User: Here is a nanobody and the protein it is designed to bind, an SRPBCC domain-containing protein from an Actinomycetes bacterium.
Target sequence: MHEVRHVTFTNELRFAKPRGEVFEAFLDTQKWFQVSYGQERLKEVVNERRVGGQIYEDWGDGMGKLYGTIGWWDPPAGFAQTSHQLGGGITLNHRYEFTEEDGETVLRHECSAFGPISEEMADGIRWHGSLETFAEQLSAWIERGEVVPPPEA
Starting nanobody: QVQLVESGGGLVQPGGSLRLSCAASGFISRIFLMAWFRQAPGKEREGVSWLKGYNGKTTYVDSVKDRFTISRHNANNTVYLQMNMLKPEDTAIYYCAASPFDFLLDRLTEFHYWGQGTQVTVSS

Folding the sequences together gives this model.
């Protein structure tokens, strides 16, 4: 059993698009985050778009993977979810806030992970959970409507 | 779509060496966790070695530490398992596996891509 840790981090991205457009494009997860648990089985990522709604991978026939449950839903200002997708007694909390500054949309992401997390797992959570890791993919999709490959090795 | 094909298994004497290959088709990226598993007759499939894509770190189960080495060759999209000082207890079908996330995944239930396996037999 790993030592209990509370891993927290924030990141911030800016887009030259109106807040409503950025919010809706961000929700189309498959366009900028082309990696999934289901991969070829994945039919779609579903977001139920309400407080208490689920966000999950649909693989058909009731099969899939739950990403999390929406605890705050206030489009286009933001939303938040709580996730147990990593298993192992780890709780993830993601909060996404969208504001407008000087004609741009600012997306602020806060993440916290709590549970039995080794130092190595904490590094992985920060890397995989950071929107900056996917900055090229997000910019391509949100600003240009282009789907580009995930980060290379 | 990711497909994994293992090769390099065979019959070898105790103390010998084999190198297993896992050729991947489709895209493999820094997001993926690559792993080798093995299953001896009548036993549960067990993890052997792991390679994290985002930082290149490797991990081994204690029974193979210092004898087995996992590595990746990006130019040909292939993951290797070099197995040295082989023992009869290493006899198993060896499977290559991939997961798009390298977090605390259930080892078997969270690896959605599996090869078909390659037999390694260590006998005198």
């Amino acid at each position: 059993m790993h030592e209990v840790r509370h891993v927290t981090f924030t990141n911030e991205l800016r887009f030259a698009k109106p807040r409503g457009e950025v919010f809706e494009a961000f929700l189309d997860t498959q366009k900028w985050f082309q990696v999934s648990y289901g991969q070829e089985r994945l039919k779609e990522v579903v977001n139920e778009r309400r407080v208490g709604g689920q966000i999950y991978e649909d693989w058909g026939d009731g099969m899939g993977k739950l990403y999390g449950t929406i605890g705050w839903w206030d489009p286009p200002a933001g939303f938040a979810q709580t996730s147990h997708q990593l298993g192992g007694g780890i709780t993830l909390n993601h909060r996404y806030e969208f504001t407008e500054e000087d004609g741009e949309t600012v997306l602020r992401h806060e993440c916290s992970a709590f549970g039995p997390i080794s130092e190595e797992m904490a590094d992985g959570i920060r890397w995989h959970g950071s929107l900056e890791t996917f900055a090229e993919q997000l910019s391509a999709w949100i600003e240009r409507g282009e789907v580009v490959p995930p980060p290379e090795a | 779509q990711v497909q994994l094909v293992e090769s390099g298994g065979g019959l070898v004497q105790p103390g010998g060496s084999l190198r297993l290959s896992c050729a991947a088709s489709g895209f493999i990226s820094r997001i993926f966790l690559m792993a080798w598993f093995r299953q001896a007759p009548g036993k549960e499939r067990e993890g052997v070695s792991w390679l994290k894509g985002y930082n290149g770190k490797t991990t081994y189960v204690d029974s193979v530490k210092d004898r087995f080495t996992i590595s990746r060759h990006n130019a040909n999209n292939t993951v290797y398992l070099q197995m040295n000082m082989l023992k009869p207890e290493d006899t198993a079908i060896y499977y290559c596996a991939a997961s798009p996330f390298d977090f605390l995944l259930d080892r078997l239930t969270e690896f959605h891509y599996w090869g078909q396996g390659t037999q390694v037999t260590v006998s005198s």
How does the starting design sit on the target?

Expert: Residues are numbered straight along each chain, not by an antibody scheme. Nothing here comes from an assay: the structures are computed, and so is every effect on binding. In the starting model, the nanobody covers the target's helix from E120 to H128 and nearby loops. CDR3 does much of the work. Binder F101 lies against target F33, V35, S36 and Y37, binder F103 against L86, G124 and H128, and binder D102 hydrogen-bonds to H128. In CDR2, binder K52 forms a salt bridge with target E120, and binder Y54 touches D123, G124 and W127. In CDR1, binder R30 reaches W127, E152 and A153.

User: The first trial pairs two substitutions, Y54H in CDR2 and Y113Q in CDR3. Is the result a worse binder than the starting design?

Expert: No, it is predicted to bind better, so both are carried into the reference. Y54 contacts target D123, G124 and W127, with a hydrogen bond to G124's backbone; H54 keeps W127 and hydrogen-bonds to D123. Y113 loses its hydrogen bonds to target Q39 and E40, and Q113 only grazes E40. The whole pose shifts, and binder K52 now forms a salt bridge with D123. Closer polar ties to that acid may help, but the two substitutions can't be separated.

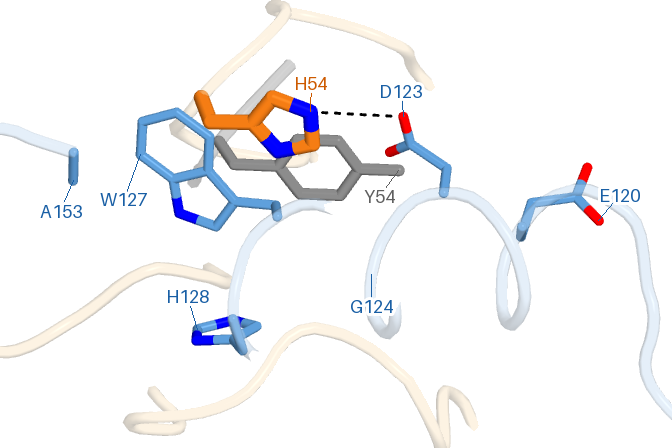
Y54H, with the old side chain in gray, the new one in orange and target residues including D123, G124 and W127 in blue. Each close-up shows one of several predicted models, with close polar atoms joined by dashes; some don't hold up in repeat predictions, and the text doesn't count them.

User: Next come P100G, F101N and F103N, all in CDR3. What is their impact on binding strength?

Expert: Predicted binding strength decreases, by a large margin, and the reference stays as it is. There, F101 lies against target V35, S36, Y37 and H128, F103 against L86, G124, I125 and H128, and P100 makes only light contact. The model finds no settled placement for the variant, so its contacts can't be compared. A likely factor is that asparagine is too polar to replace phenylalanine against nonpolar surface.

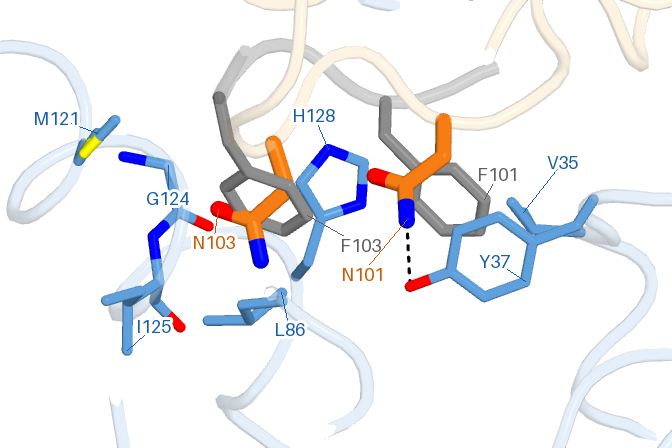
F101N and F103N, drawn with target residues V35, Y37, L86, G124 and H128.

User: Thinking about F101Y with D102G. Worth it?

Expert: Probably not; binding is predicted to fall, and neither is kept. D102 sits close to target D123, where two negative charges should repel, yet removing one brings no predicted gain in this pairing. The variant's pose is unsettled, so the contacts don't show why.

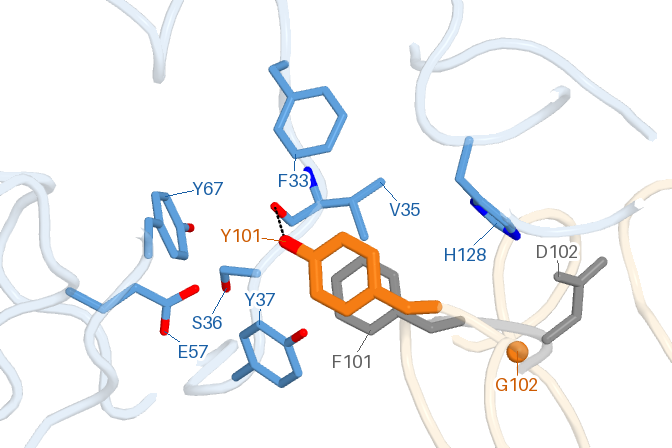
F101Y and D102G, drawn with target residues V35, S36, Y37 and H128.

User: And F101Y with D102H? Is that variant predicted to be the better binder?

Expert: No, it is predicted to be much worse, so the reference is unchanged. F101Y is shared with the previous trial; only the residue at 102 differs, and histidine fares worse there than glycine. Again the modelled pose is too uncertain to offer a reason.

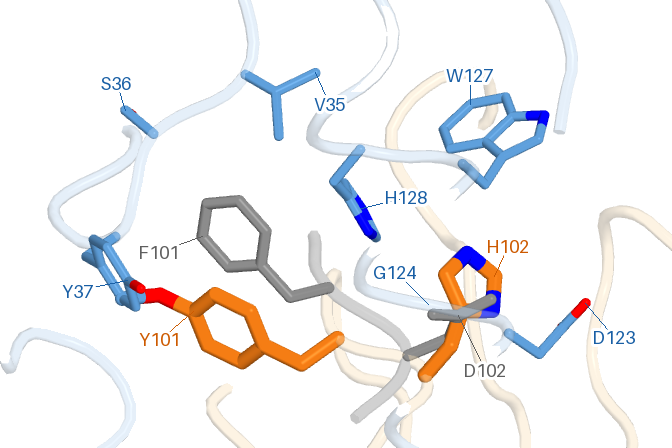
F101Y and D102H, drawn with target residues V35, Y37, D123 and H128.

User: True or false: with S29P, F32V and F103Y, the nanobody binds less tightly than the reference?

Expert: False; predicted binding is roughly equal, and the reference is kept. P29 makes no lasting contact, where S29 made only slight ones. V32 loses F32's contacts with target V35, H128 and A153. Y103 still lies against L86, G124 and H128, gives up I125, and gains M121 and a hydrogen bond to Y37. Gains at 103 may offset the loss at 32, a plausible reading but not an isolated one.

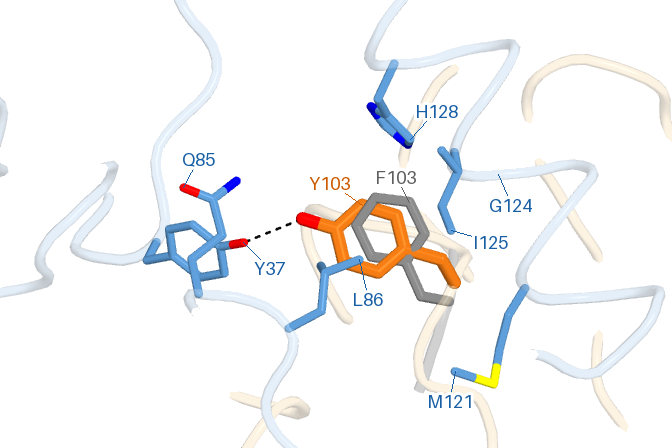
F103Y, drawn with target residues Y37, L86, M121, G124 and H128.

User: Can F103I with L104Q be regarded as beneficial for engagement of the target?

Expert: Yes, it is predicted to be beneficial, and both join the reference. I103 keeps all of F103's contacts, with target L86, G124, I125 and H128, and adds M121. Q104 hydrogen-bonds to the backbone of L86, which L104 barely met. Binder H112 loses its contact with Y37. A nonpolar side chain at 103 beside a polar one at 104 seems to suit this patch, though the trial doesn't divide the credit.

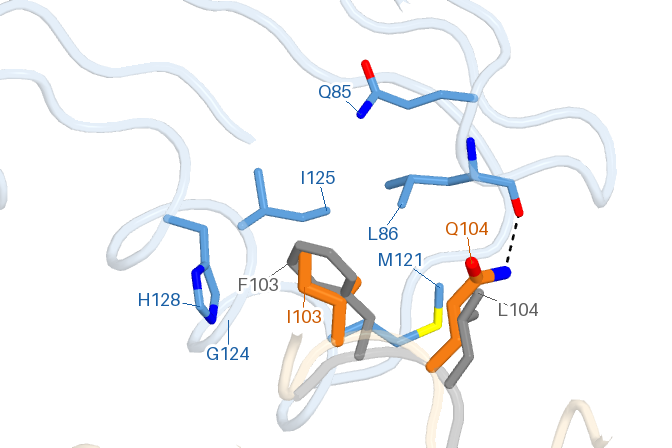
F103I and L104Q, drawn with target residues L86, M121, G124, I125 and H128.

User: Now R30Q and F32Y in CDR1, with T59I in CDR2. Is this a worse binder than the reference?

Expert: No, it is predicted to bind far better, and all three are carried forward. Q30 keeps R30's hydrogen bond to the backbone of target Q34 but drops the other contacts with Q34 and P150. Y32 holds on to V35, H128 and A153, then adds W127 and a hydrogen bond to P151's backbone. I59 rests against E120, which T59 only brushed. Tyrosine may help by pairing an aromatic ring with a polar hydroxyl, but the gain belongs to the trio.

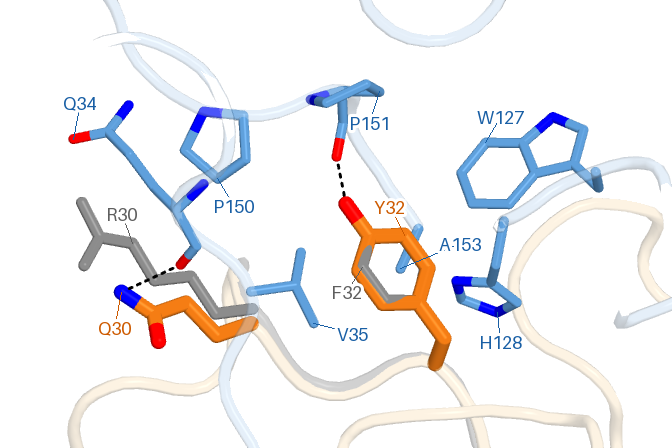
R30Q and F32Y, drawn with target residues Q34, V35, W127, P151 and A153.

User: What do F27L, I28T, L105F and Q113G together do to binding strength?

Expert: Predicted binding strength increases, and all four enter the reference. Positions 27 and 28 have no steady target contact before or after. G113 gives up Q113's faint touch on target Q39. F105 keeps L105's contact with E120 and adds M121, while binder E110 gains contact with Y37. The larger nonpolar side chain at 105 is a plausible contributor, not a proven one.

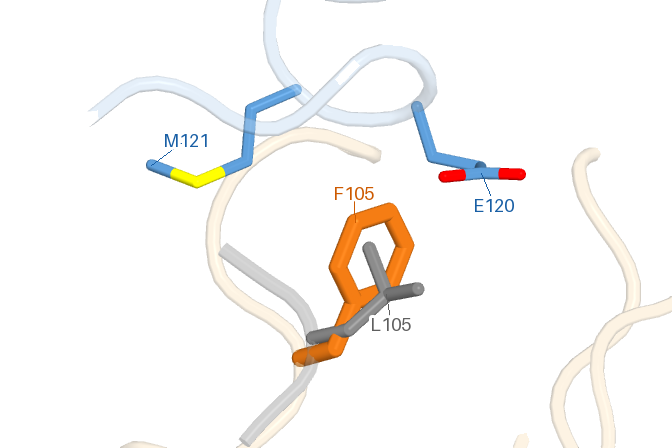
L105F, drawn with target residues E120 and M121.

User: Thinking about P100N with F105K. Worth it?

Expert: Probably not; binding is predicted to fall, and the reference stands. N100 gains hydrogen bonds to target Q39 and the backbone of S36. K105 still touches E120 but loses M121. Elsewhere, binder K57 loses its salt bridge with E120, K52 its hydrogen bond to E120's backbone, and D102 its hydrogen bond to H128. The new polar contacts probably don't repay those losses.

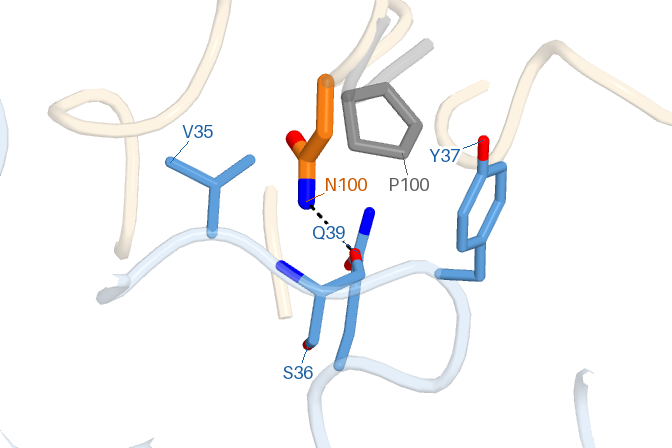
P100N, drawn with target residues V35, S36, Y37 and Q39.

User: Is the variant with F101Y, E110P and H112L predicted to be the better binder?

Expert: No, it is predicted to be far worse, and none is kept. Y101 gains a hydrogen bond to target Q85 but leaves S36. L112 keeps Q39 and adds Y37. P110 loses E110's salt bridge with K65 and most of its contact with Y37, while binder Q30 lets go of Q34 and Y32 of V35. Proline has no charge to pair with K65, which may be part of the cost.

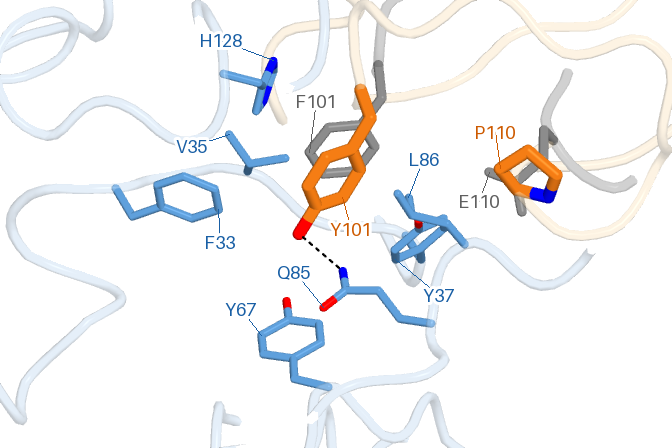
F101Y and E110P, drawn with target residues F33, V35, Y37, Q85 and H128.

User: True or false: G53A with F101Y binds less tightly than the reference?

Expert: True, it is predicted to bind less tightly, so the reference remains. A53 settles against target A153, which G53 only skimmed. Y101 gains a hydrogen bond to V35's backbone and keeps V35, Y37 and H128, but loses F33 and S36. The added hydroxyl may not suit this largely nonpolar pocket.

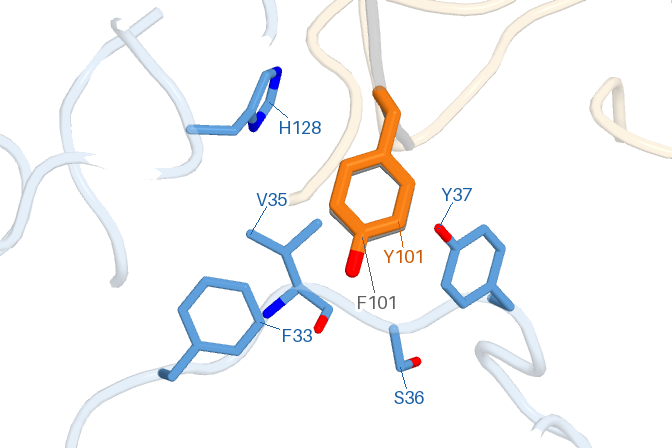
F101Y, drawn with target residues F33, V35, S36, Y37 and H128.

User: Can F101H with D102T be regarded as beneficial?

Expert: No, it is predicted to be strongly detrimental, and the reference is unchanged. H101 keeps only Y37 of F101's five target contacts. T102 preserves both hydrogen bonds to H128, one from its backbone, and removes the negative charge near D123. Binder H54 and N55 lose their hydrogen bonds to D123. Histidine's smaller, more polar ring probably covers the nonpolar surface poorly.

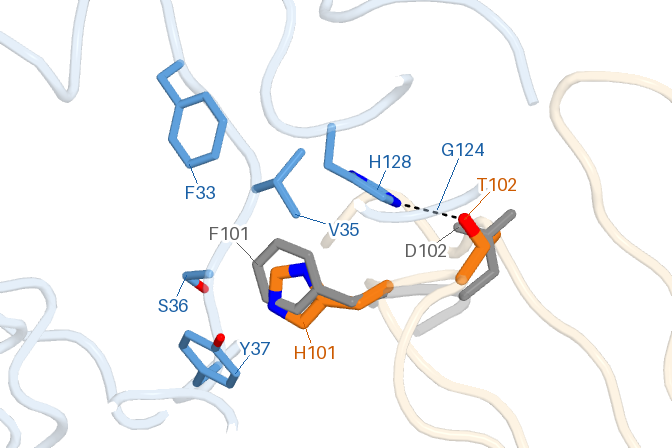
F101H and D102T, drawn with target residues F33, V35, S36, Y37 and H128.

User: K57L in CDR2 with D102E in CDR3: a worse binder than the reference?

Expert: Yes, it is predicted to bind far worse, and neither is adopted. In the reference, K57 forms a salt bridge with target E120, and D102 hydrogen-bonds to H128. The variant has no dependable pose. Leucine can't form a salt bridge with E120, a likely part of the loss, though D102E may share the blame.

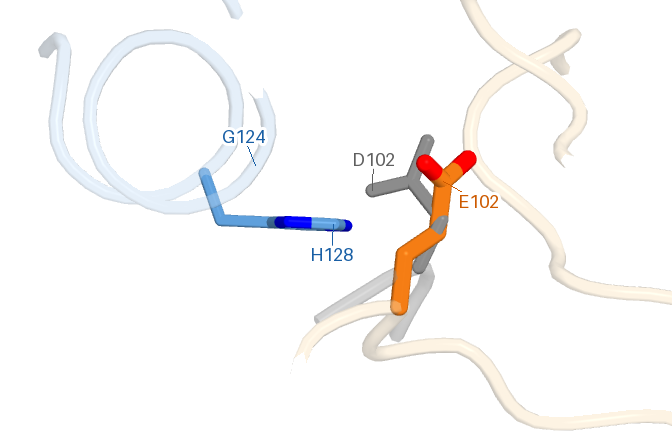
D102E, drawn with target residues G124 and H128.

User: What is the impact of S29R, Y32R, K52R and R107G on binding strength?

Expert: Predicted binding strength decreases sharply, and the reference holds. R29 gains a salt bridge with target E152, and R52 keeps K52's salt bridge with D123 and hydrogen bond to E120's backbone. R32 keeps W127, H128, A153 and the hydrogen bond to P151's backbone, but loses V35. G107 loses faint touches on L86, G87 and G88. Swapping an aromatic ring for a charge at 32 may hurt, despite the extra salt bridge at 29.

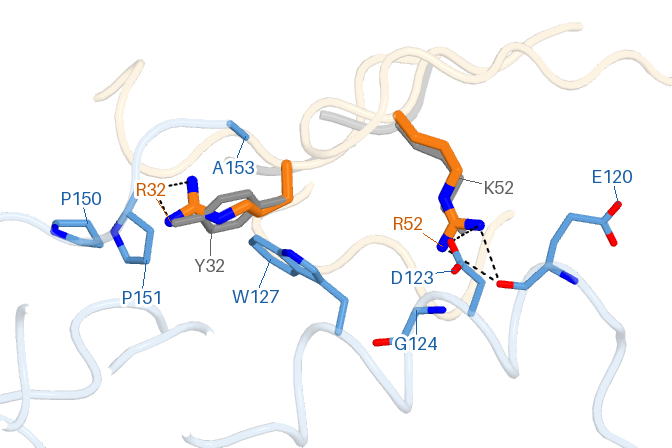
Y32R and K52R, drawn with target residues E120, D123, W127, P151 and A153.

User: Thinking about Q30T, Y32V, N55Y and E110M. Worth it?

Expert: Probably not; a large fall in binding is predicted, so nothing carries over. The reference has Q30 hydrogen-bonded to Q34's backbone, Y32 to P151's backbone and N55 to D123, with E110 in a salt bridge with K65. The variant's placement is unreliable. Valine and methionine can't replace the polar links at 32 and 110, which plausibly contributes.

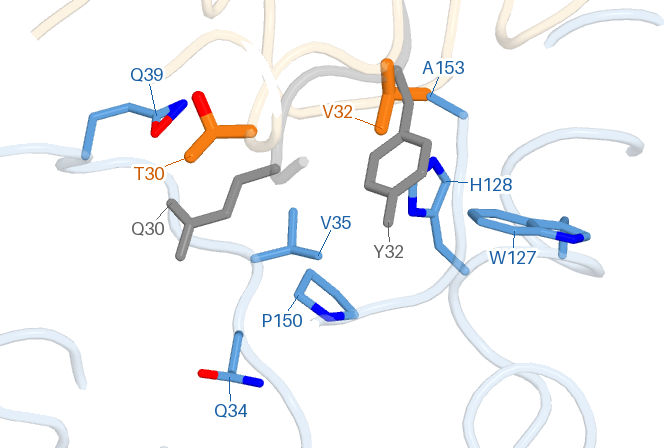
Q30T and Y32V, with the variant laid onto the earlier design's pose, near target residues Q34, V35, W127, H128 and A153.

User: Is the variant with Q30P, I31T, P100L and I103V predicted to be the better binder?

Expert: No, it is predicted to be far worse, and the reference stays. P30 trades its link to target Q34 for contact with P150 and A153. T31, like I31, makes only slight contact. L100 swaps S36 for V35 and Q39. V103 keeps L86, G124 and I125 but loses M121 and H128, perhaps because valine is smaller than isoleucine.

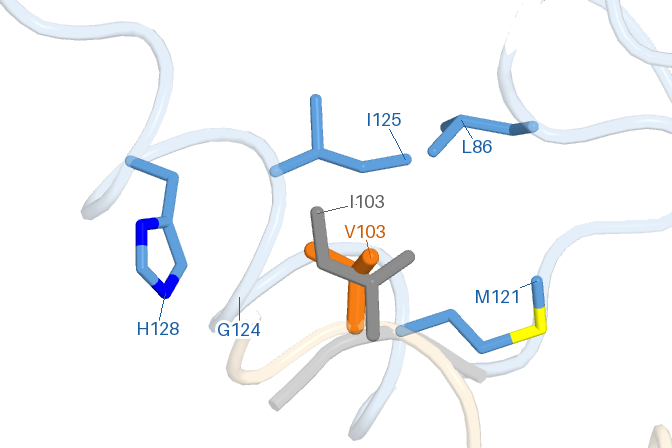
I103V, drawn with target residues L86, M121, G124, I125 and H128.

User: True or false: P100W with F101W binds less tightly than the reference?

Expert: True, it is predicted to bind much less tightly, and neither is kept. P100 rests on target S36 and F101 in the pocket around V35 and Y37. No trustworthy pose emerges for the tryptophans; their bulk may simply be too much here.

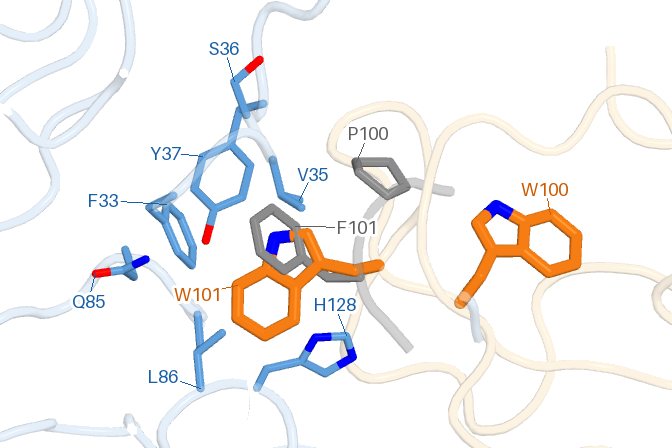
P100W and F101W, drawn with target residues F33, V35, S36, Y37 and H128.

User: Which design stands as the best overall?

Expert: It is the reference set by F27L, I28T, L105F and Q113G, which also carries Y54H, F103I, L104Q, R30Q, F32Y and T59I. It is predicted to bind far better than the starting design.
Best design: QVQLVESGGGLVQPGGSLRLSCAASGLTSQIYLMAWFRQAPGKEREGVSWLKGHNGKTIYVDSVKDRFTISRHNANNTVYLQMNMLKPEDTAIYYCAASPFDIQFDRLTEFHGWGQGTQVTVSS

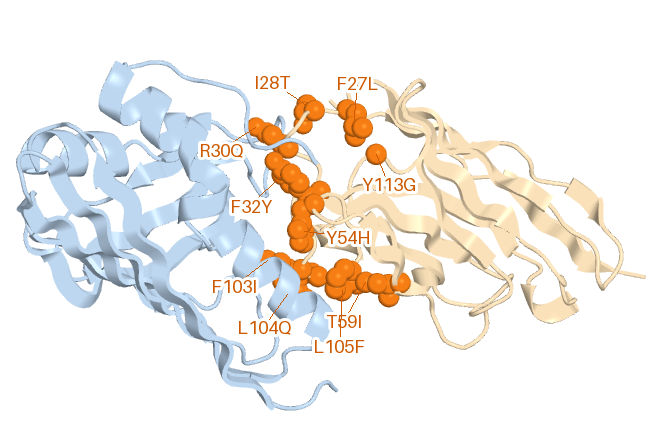
The whole complex, with the target in pale blue, the nanobody in pale orange and the side chains that differ from the start as orange spheres.

User: So what does this target want from a binder?

Expert: The predictions favor a nonpolar CDR3 core with polar and charged contacts around it. Position 101 wants phenylalanine against target F33, V35, S36, Y37 and H128: tyrosine, histidine, asparagine and tryptophan all came in losing combinations, though never alone. Position 103 favors isoleucine over the smaller valine or polar asparagine, and 105 favors phenylalanine over lysine, with the same caution about companions.

Around that core, keep lysine at 52 and 57 for the target's acidic D123 and E120, histidine at 54 and asparagine at 55 for D123, and glutamate at 110 for K65. Glutamine suits 30 and 104, where it reaches the backbones of Q34 and L86. Tyrosine suits 32, combining ring contacts with a hydrogen bond to P151's backbone. Aspartate at 102 is best left alone despite its closeness to D123, since every combination replacing it was predicted to be worse. The same holds for proline at 100.

Avoid polar or oversized side chains in the core, and avoid giving up the salt bridges to E120 and K65. An added contact is not enough by itself: several losing variants gained hydrogen bonds or a salt bridge while contacts elsewhere fell away.